# Mutations at the interface of a minibinder with DUF3310

The target is a DUF3310 protein of unknown function from Negativicutes, or possibly one domain of it. Its largely helical binding site sets an aromatic and hydrophobic patch beside several positively charged side chains.

Target sequence: MNDVNHPNHYTWRGTECTKAVEIMTSGASGADAMYIGNIVKYLYRYPAKGTPLKDLMKAKQYLDFLITNQEVKAGTKNHGERQ

Starting 94-residue minibinder: DIIKFLKIILKILKVLLKNSPVDEERQRKISSLVSQFEPQVEFLEDAAEDGDGEIDKDDVMTAIELFMEILREFVPLTPEQEKELKEELIKFFD

Backbone model:
Amino acid sequence: MNDVNHPNHYTWRGTECTKAVEIMTSGASGADAMYIGNIVKYLYRYPAKGTPLKDLMKAKQYLDFLITNQEVKAGTKNHGERQ
Amino acid sequence: DIIKFLKIILKILKVLLKNSPVDEERQRKISSLVSQFEPQVEFLEDAAEDGDGEIDKDDVMTAIELFMEILREFVPLTPEQEKELKEELIKFFD
């Protein structure tokens, strides 16, 4: 199932990374959906890509973006505080 | 350089937001989107400086999609026009 268009780090778990992204983003929209998708991708691929810590740190950054959006929606934080 | 271009776009959007005579609802929506776009551009800049100098395509796509959401508030585009513009931006930054 691996070919040049489906590299191992996006297929190695037996289900394509894109499928996991679709499932995890199905209830989200806008920026939240994009942040969730990036979190899922970096968590999917870090064991099979040569820079696992870097991928985990990127997932952490997108989780922080997602948390900030939830805090703003709840009225506990202004958008500019993440600068 | 894609990061320099995005930083220039961010500056332009801030000026437009400050000076645009749009209604209060649209102003709030654009301000919210810019508040998401700016940290994404900063994240790309940090990633380029900190790593092996390569920028992940998915991180760029997130910035492009946020820019498209902002642009949609200034310019009425058809779904076909949005698709074409996004494809050109992807090609330009590839």

All structures and binding effects here are computational predictions, not experimental measurements.

Initially, binder helix 2 places Pro39, Gln40 and Phe43 around target Tyr62 and Phe65. Binder Asp56, in a loop, and Asp58 and Asp59, in helix 3, pair with target Arg45, Lys41 and Lys58, respectively, while later turns of helix 3 cover target Met34. Every mutation is made in the binder, and each variant is compared with its parent, the best design so far.

## The acidic cluster and the aromatic patch

After leucine is put in place of Phe43, asparagine in place of Asp56 and glutamine in place of Asp58, predicted affinity is far lower. No reliable pose emerges. Removing an aromatic ring and two salt-bridging charges together may leave too little to anchor the binder.

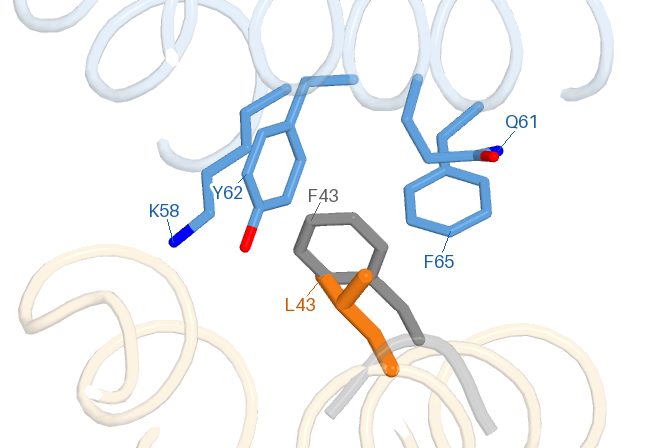
Leucine in place of Phe43, overlaid on the parent pose near target Lys58, Gln61, Tyr62 and Phe65 (old side chain gray, new orange, target blue). Each close-up shows one of several predicted models, with close polar atoms joined by dashes; a bond that most other predictions lack is treated as absent in the text.

With lysine in place of both Glu38 and Asp56, and arginine in place of Glu65, the modelled target is engaged worse than by the parent. The pose changes, and the Asp56 bridge to target Arg45 and Glu65 contact with target Met34 disappear. Three charge reversals probably suit this basic site poorly.

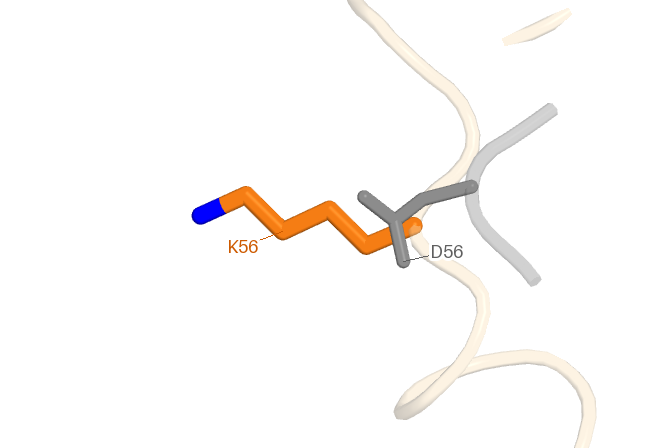
Lysine in place of Asp56, with the parent overlaid on the new pose and no target residue near enough to draw.

The predicted verdict on alanine in place of Glu38 and arginine in place of Asp59 is much worse binding. No convincing complex forms. Glu38, in helix 2, has no stable contact, whereas Asp59 bridges to target Lys58 and hydrogen-bonds to target Tyr42 and Tyr62, making arginine the likelier cause.

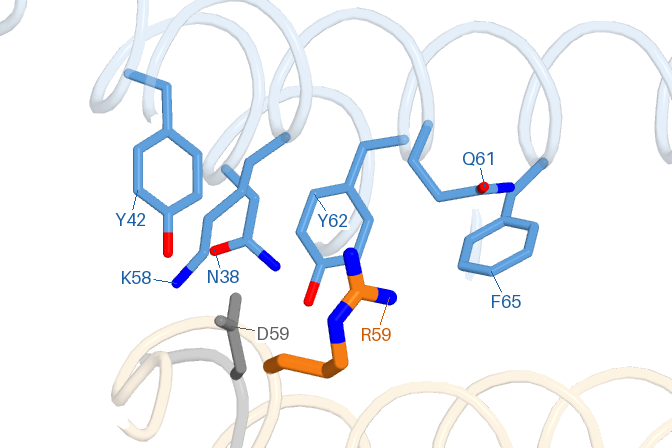
Arginine in place of Asp59, overlaid on the parent pose near target Tyr42, Lys58 and Tyr62.

If tryptophan is introduced in place of Phe43 and valine in place of Asp52, binding is expected to weaken. Tryptophan keeps the same neighbours, target Lys58, Gln61, Tyr62 and Phe65. Loop residue 52 loses only a glancing contact with target Lys54, and the binder's Glu54 backbone gains a hydrogen bond, so the contacts do not explain the decline.

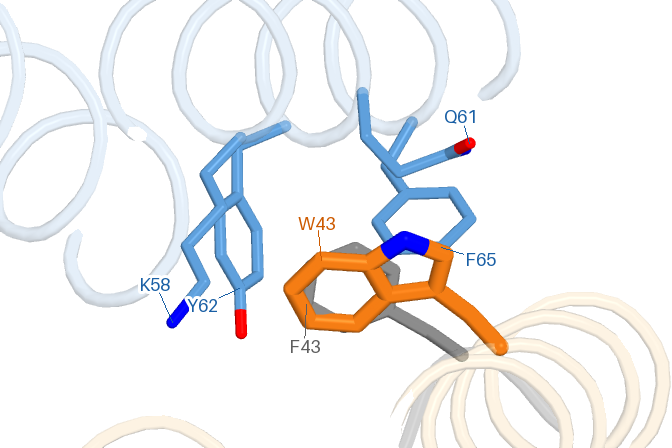
Tryptophan in place of Phe43, among target Lys58, Gln61, Tyr62 and Phe65.

After threonine is put in place of Lys14, tyrosine in place of Phe43 and glutamate in place of Asp56, computed affinity falls sharply. Glu56 bridges to target Arg45, Lys49 and Lys58, but Tyr43 loses the packing against target Lys58 and Phe65. Residue 14, in helix 1, has no lasting contact. Extra salt bridges evidently do not guarantee a better design.

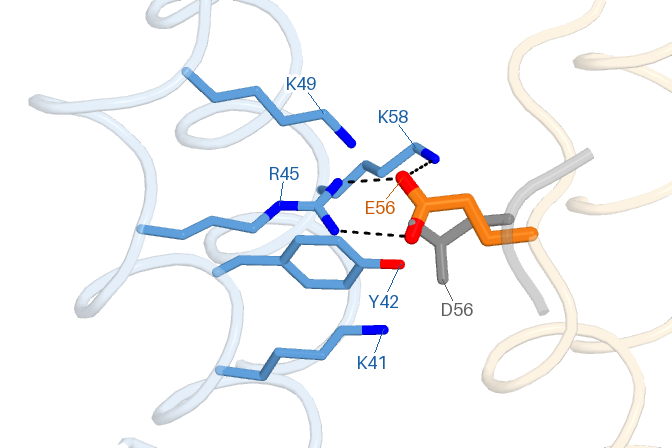
Glutamate in place of Asp56, near target Tyr42, Arg45, Lys49 and Lys58.

With glutamate in place of Ser35 and aspartate in place of Glu65, predicted engagement is about as good as the parent's. Glu35, in helix 2, adds a hydrogen bond to target His79, and Asp65 still rests against target Met34. Neither mutation is carried forward.

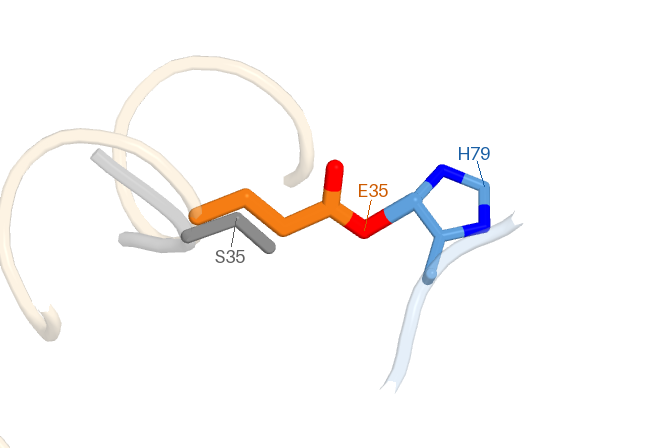
Glutamate in place of Ser35, beside target His79.

## Helix 3 and the adjoining face of helix 2

For leucine in place of Phe43, aspartate in place of Thr62, glutamine in place of Glu65 and isoleucine in place of Leu66, the computed verdict is far weaker binding. The binder cannot be placed reliably. All three helix 3 positions originally touch target Met34, and Thr62 hydrogen-bonds to target Asn38, so two packing regions may be disturbed at once.

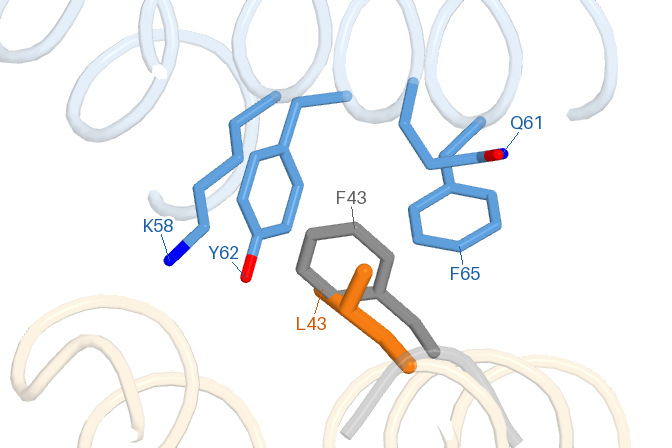
Leucine in place of Phe43, superposed on the parent pose beside target Lys58, Gln61, Tyr62 and Phe65.

If the binder takes glutamate in place of Gln36, leucine in place of Phe43, glutamine in place of Asp56 and methionine in place of Asp59, binding is predicted to weaken greatly. Its position is again uncertain. Two salt-bridging charges are gone, and methionine is unlikely to reproduce the hydrogen bonds of Asp59 to the target tyrosines.

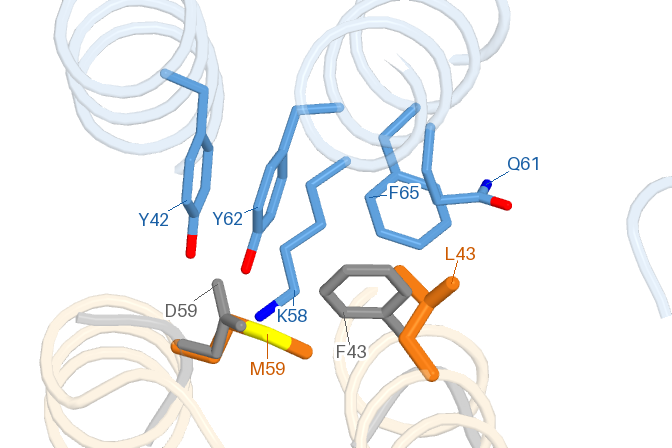
Leucine in place of Phe43 and methionine in place of Asp59, overlaid on the parent pose near target Tyr42, Lys58 and Tyr62.

After glycine is put in place of both Asp58 and Glu69, and serine in place of Asp59, modelled affinity is much lower. No dependable pose results. The acids that pair with target Lys41 and Lys58 are missing, and two flexible glycines may also loosen helix 3.

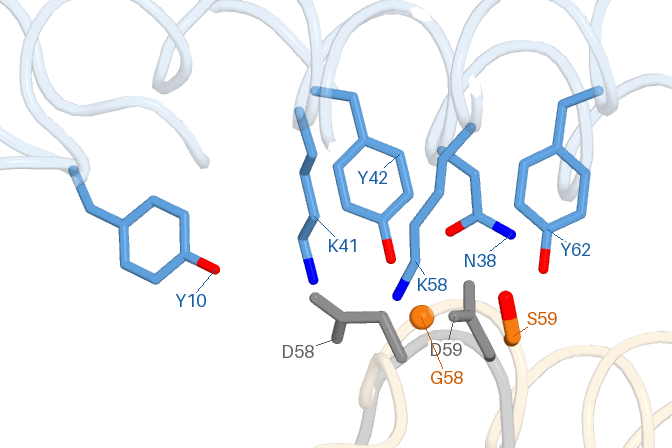
Serine in place of Asp59 and glycine in place of Asp58, overlaid on the parent pose near target Lys41, Tyr42 and Lys58.

With alanine in place of Ser32, glycine in place of Glu38 and histidine in place of Glu69, computed engagement is worse than the parent's. Residue 69 no longer grazes target Gly30, Ala31 and Met34, and binder Phe43 loses target Phe65. Neither mutated helix 2 position has a stable contact, suggesting that any effect there is indirect.

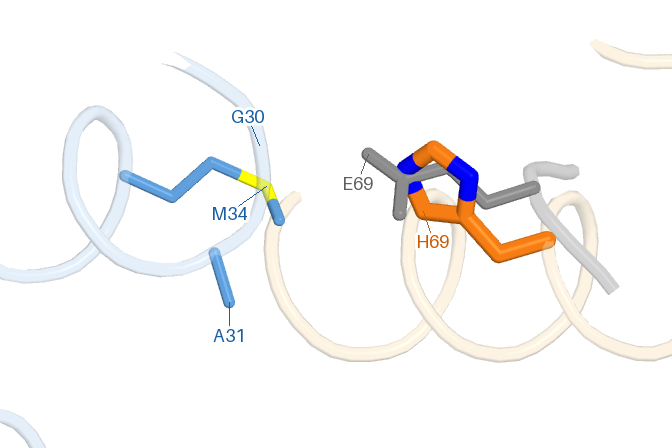
Histidine in place of Glu69, near target Gly30, Ala31 and Met34.

The modelled verdict on aspartate in place of Phe43, arginine in place of Asp58, asparagine in place of Asp59 and lysine in place of Glu69 is greatly worsened binding. No well-defined complex appears. Plausible causes include lost aromatic packing and repulsion between binder Arg58 and target Lys41.

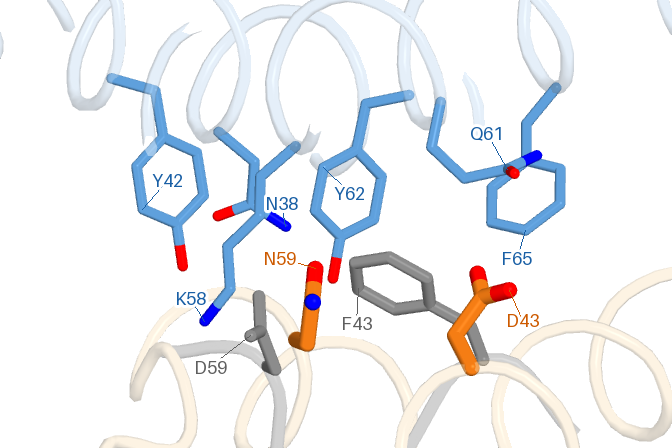
Aspartate in place of Phe43 and asparagine in place of Asp59, overlaid on the parent pose near target Lys58, Tyr62 and Phe65.

If proline is introduced in place of Gln40 and glutamate in place of Asp58, binding is expected to weaken. Pro40 touches target Tyr35 and Phe65 but gives up the hydrogen bond to target Tyr62, and may strain helix 2. Glu58 meets target Lys41 without a salt bridge. New bridges from the binder loop apparently fail to compensate.

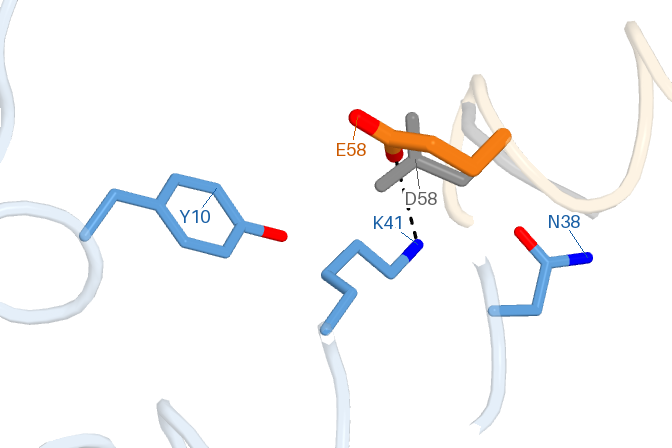
Glutamate in place of Asp58, near target Tyr10, Asn38 and Lys41.

After asparagine is put in place of Lys14, phenylalanine in place of Gln36 and glutamate in place of Asp59, predicted affinity drops steeply. The pose is unresolved. Glutamate keeps the charge but may be too long for the Asp59 network, although a bulky ring at helix 2 position 36 could also interfere. The starting design remains the parent.

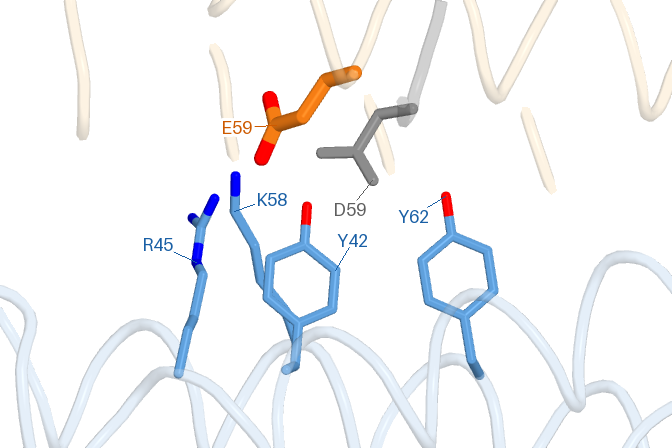
Glutamate in place of Asp59, overlaid on the parent pose near target Tyr42, Arg45, Lys58 and Tyr62.

## The length of helix 2 and its polar flanks

With leucine in place of Pro39 and aspartate in place of Ala47, the target is predicted to be engaged better than by the parent. Leu39 keeps the contact with target Phe65 and probably suits a helix better than proline. Asp47 bridges to target Lys54 and Lys58, where alanine had no lasting contact. In the shifted pose, binder Gln36 hydrogen-bonds to target Tyr35 and Asn69, while binder Phe43 and Asp59 lose their packing on target Tyr62, and Phe43 also loses target Phe65. Neither mutation can be credited alone, and both pass into the new parent.

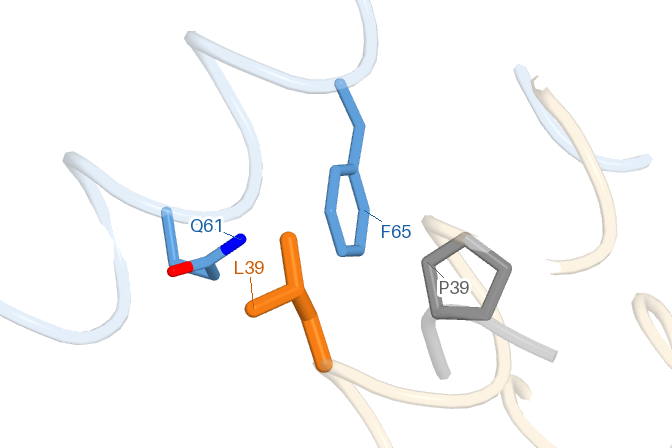
Leucine in place of Pro39, beside target Gln61 and Phe65.

For glutamate in place of Gln36, asparagine in place of Asp50 and glutamine in place of Glu69, the predicted verdict is far worse binding. In a different pose, residue 36 loses both hydrogen bonds and lies against target Tyr62, while residue 69 loses the parent's hydrogen bond to the target Ala31 backbone. Loop residue 50 remains peripheral. Glutamate lacks glutamine's hydrogen-bond donor, which may matter at position 36.

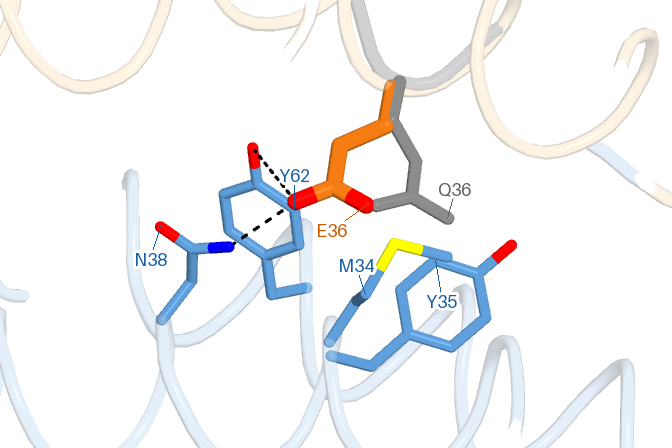
Glutamate in place of Gln36, with the parent overlaid on the new pose near target Met34, Tyr35, Asn38 and Tyr62.

If the binder takes glutamate in place of Lys29 and isoleucine in place of both Val34 and Gln40, binding is expected to improve. Ile40 trades a hydrogen bond for packing across target Tyr62 and Phe65. Unlike proline, it may offer a hydrophobic surface without straining the helix. Glu29 reaches target Val72, Ile34 has no stable contact, and binder Phe43 regains target Tyr62. All three mutations are carried forward, their separate contributions unknown.

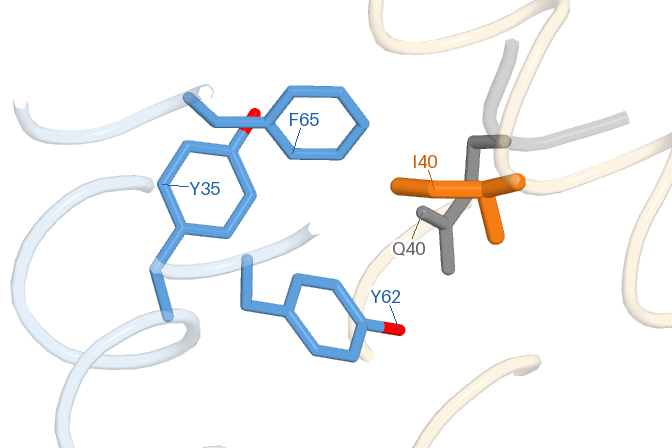
Isoleucine in place of Gln40, among target Tyr35, Tyr62 and Phe65.

After threonine is put in place of Leu39, asparagine in place of both Asp58 and Asp59, and glutamate in place of Leu66, computed affinity is far lower. The neutral amides form hydrogen bonds but cannot bridge to target Lys41 and Lys58, suggesting that charge matters here. The pose also shifts, costing helix 2 several contacts, although binder Asp46 gains salt bridges.

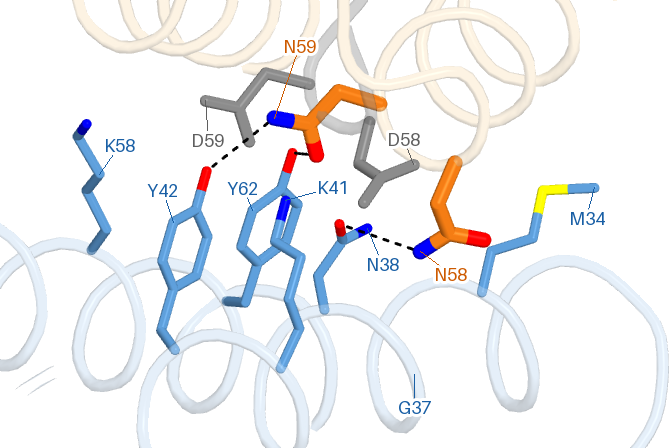
Asparagine in place of both Asp58 and Asp59, near target Asn38, Lys41, Tyr42, Lys58 and Tyr62.

With asparagine in place of Glu25, tryptophan in place of Glu29, serine in place of Asp56 and leucine in place of Glu69, modelled engagement is worse than the parent's. Ser56 keeps a hydrogen bond to target Tyr42 but loses the bridges to target Lys41 and Arg45, and Leu69 drops the hydrogen bond to target Ala31. These losses seem to outweigh the broader packing of Trp29.

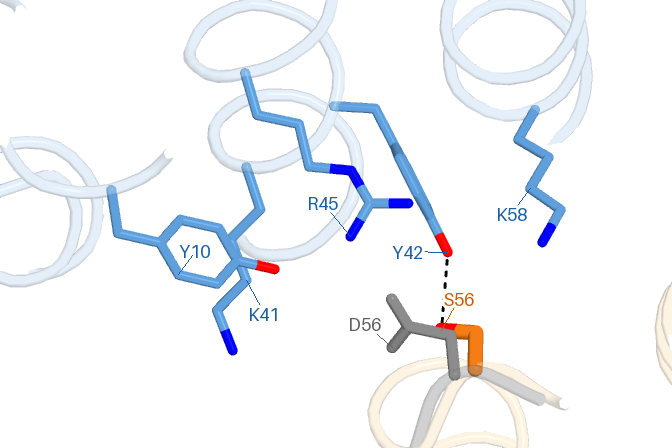
Serine in place of Asp56, near target Lys41, Tyr42 and Arg45.

The computed verdict on valine in place of Ile3, glutamine in place of Leu33, methionine in place of Phe43 and lysine in place of Phe92 is improved binding. Flexible Met43 lies against target Lys58 and Tyr62, no longer reaching target Gln61, and binder Glu69 gains packing on target Gly30 and Ala31. The other mutated residues, in helices 1, 2 and 4, make no stable contact, so the source of the gain is unclear. All four mutations are kept.

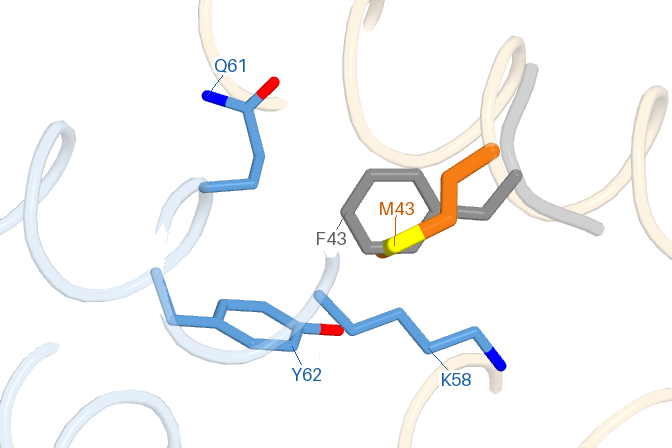
Methionine in place of Phe43, beside target Lys58, Gln61 and Tyr62.

## The whole interface

This last variant is the best overall, and its nine mutations give far better predicted binding than the start, with a confidently modelled interface.

Final sequence: DIVKFLKIILKILKVLLKNSPVDEERQREISSQISQFELIVEMLEDDAEDGDGEIDKDDVMTAIELFMEILREFVPLTPEQEKELKEELIKKFD

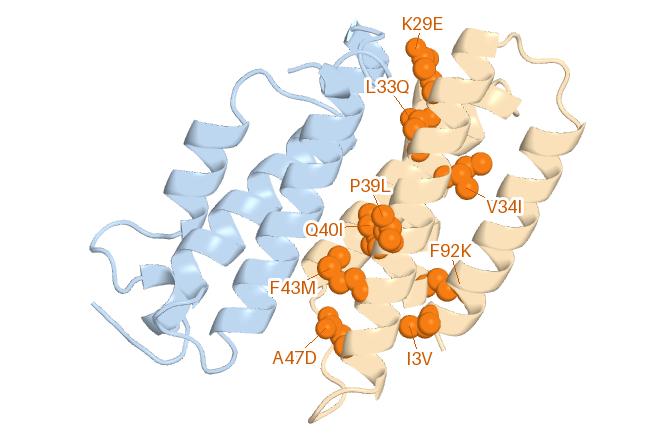
The final complex, with the target pale blue, the binder pale orange and side chains that differ from the start as orange spheres.

The predictions favor acidic side chains facing the target's basic residues: binder Asp47 for target Lys54 and Lys58, Asp56 for target Lys41 and Arg45, Asp58 for target Lys41, and Asp59 for target Lys58, Tyr42 and Tyr62. Beside them, hydrophobic binder Leu39, Ile40 and Met43 together cover target Tyr62 and Phe65. Hydrogen bonds complete the interface, from the amide of binder Gln36 to target Tyr35 and Asn69, from Thr62 to target Asn38, and from Glu69 to the target Ala31 backbone.

The predictions disfavor neutralizing, reversing or lengthening the aspartates at binder positions 56, 58 and 59, placing tryptophan or tyrosine at 43, and introducing glycine or proline into the interface helices. Because every variant combines mutations, these preferences remain inferences.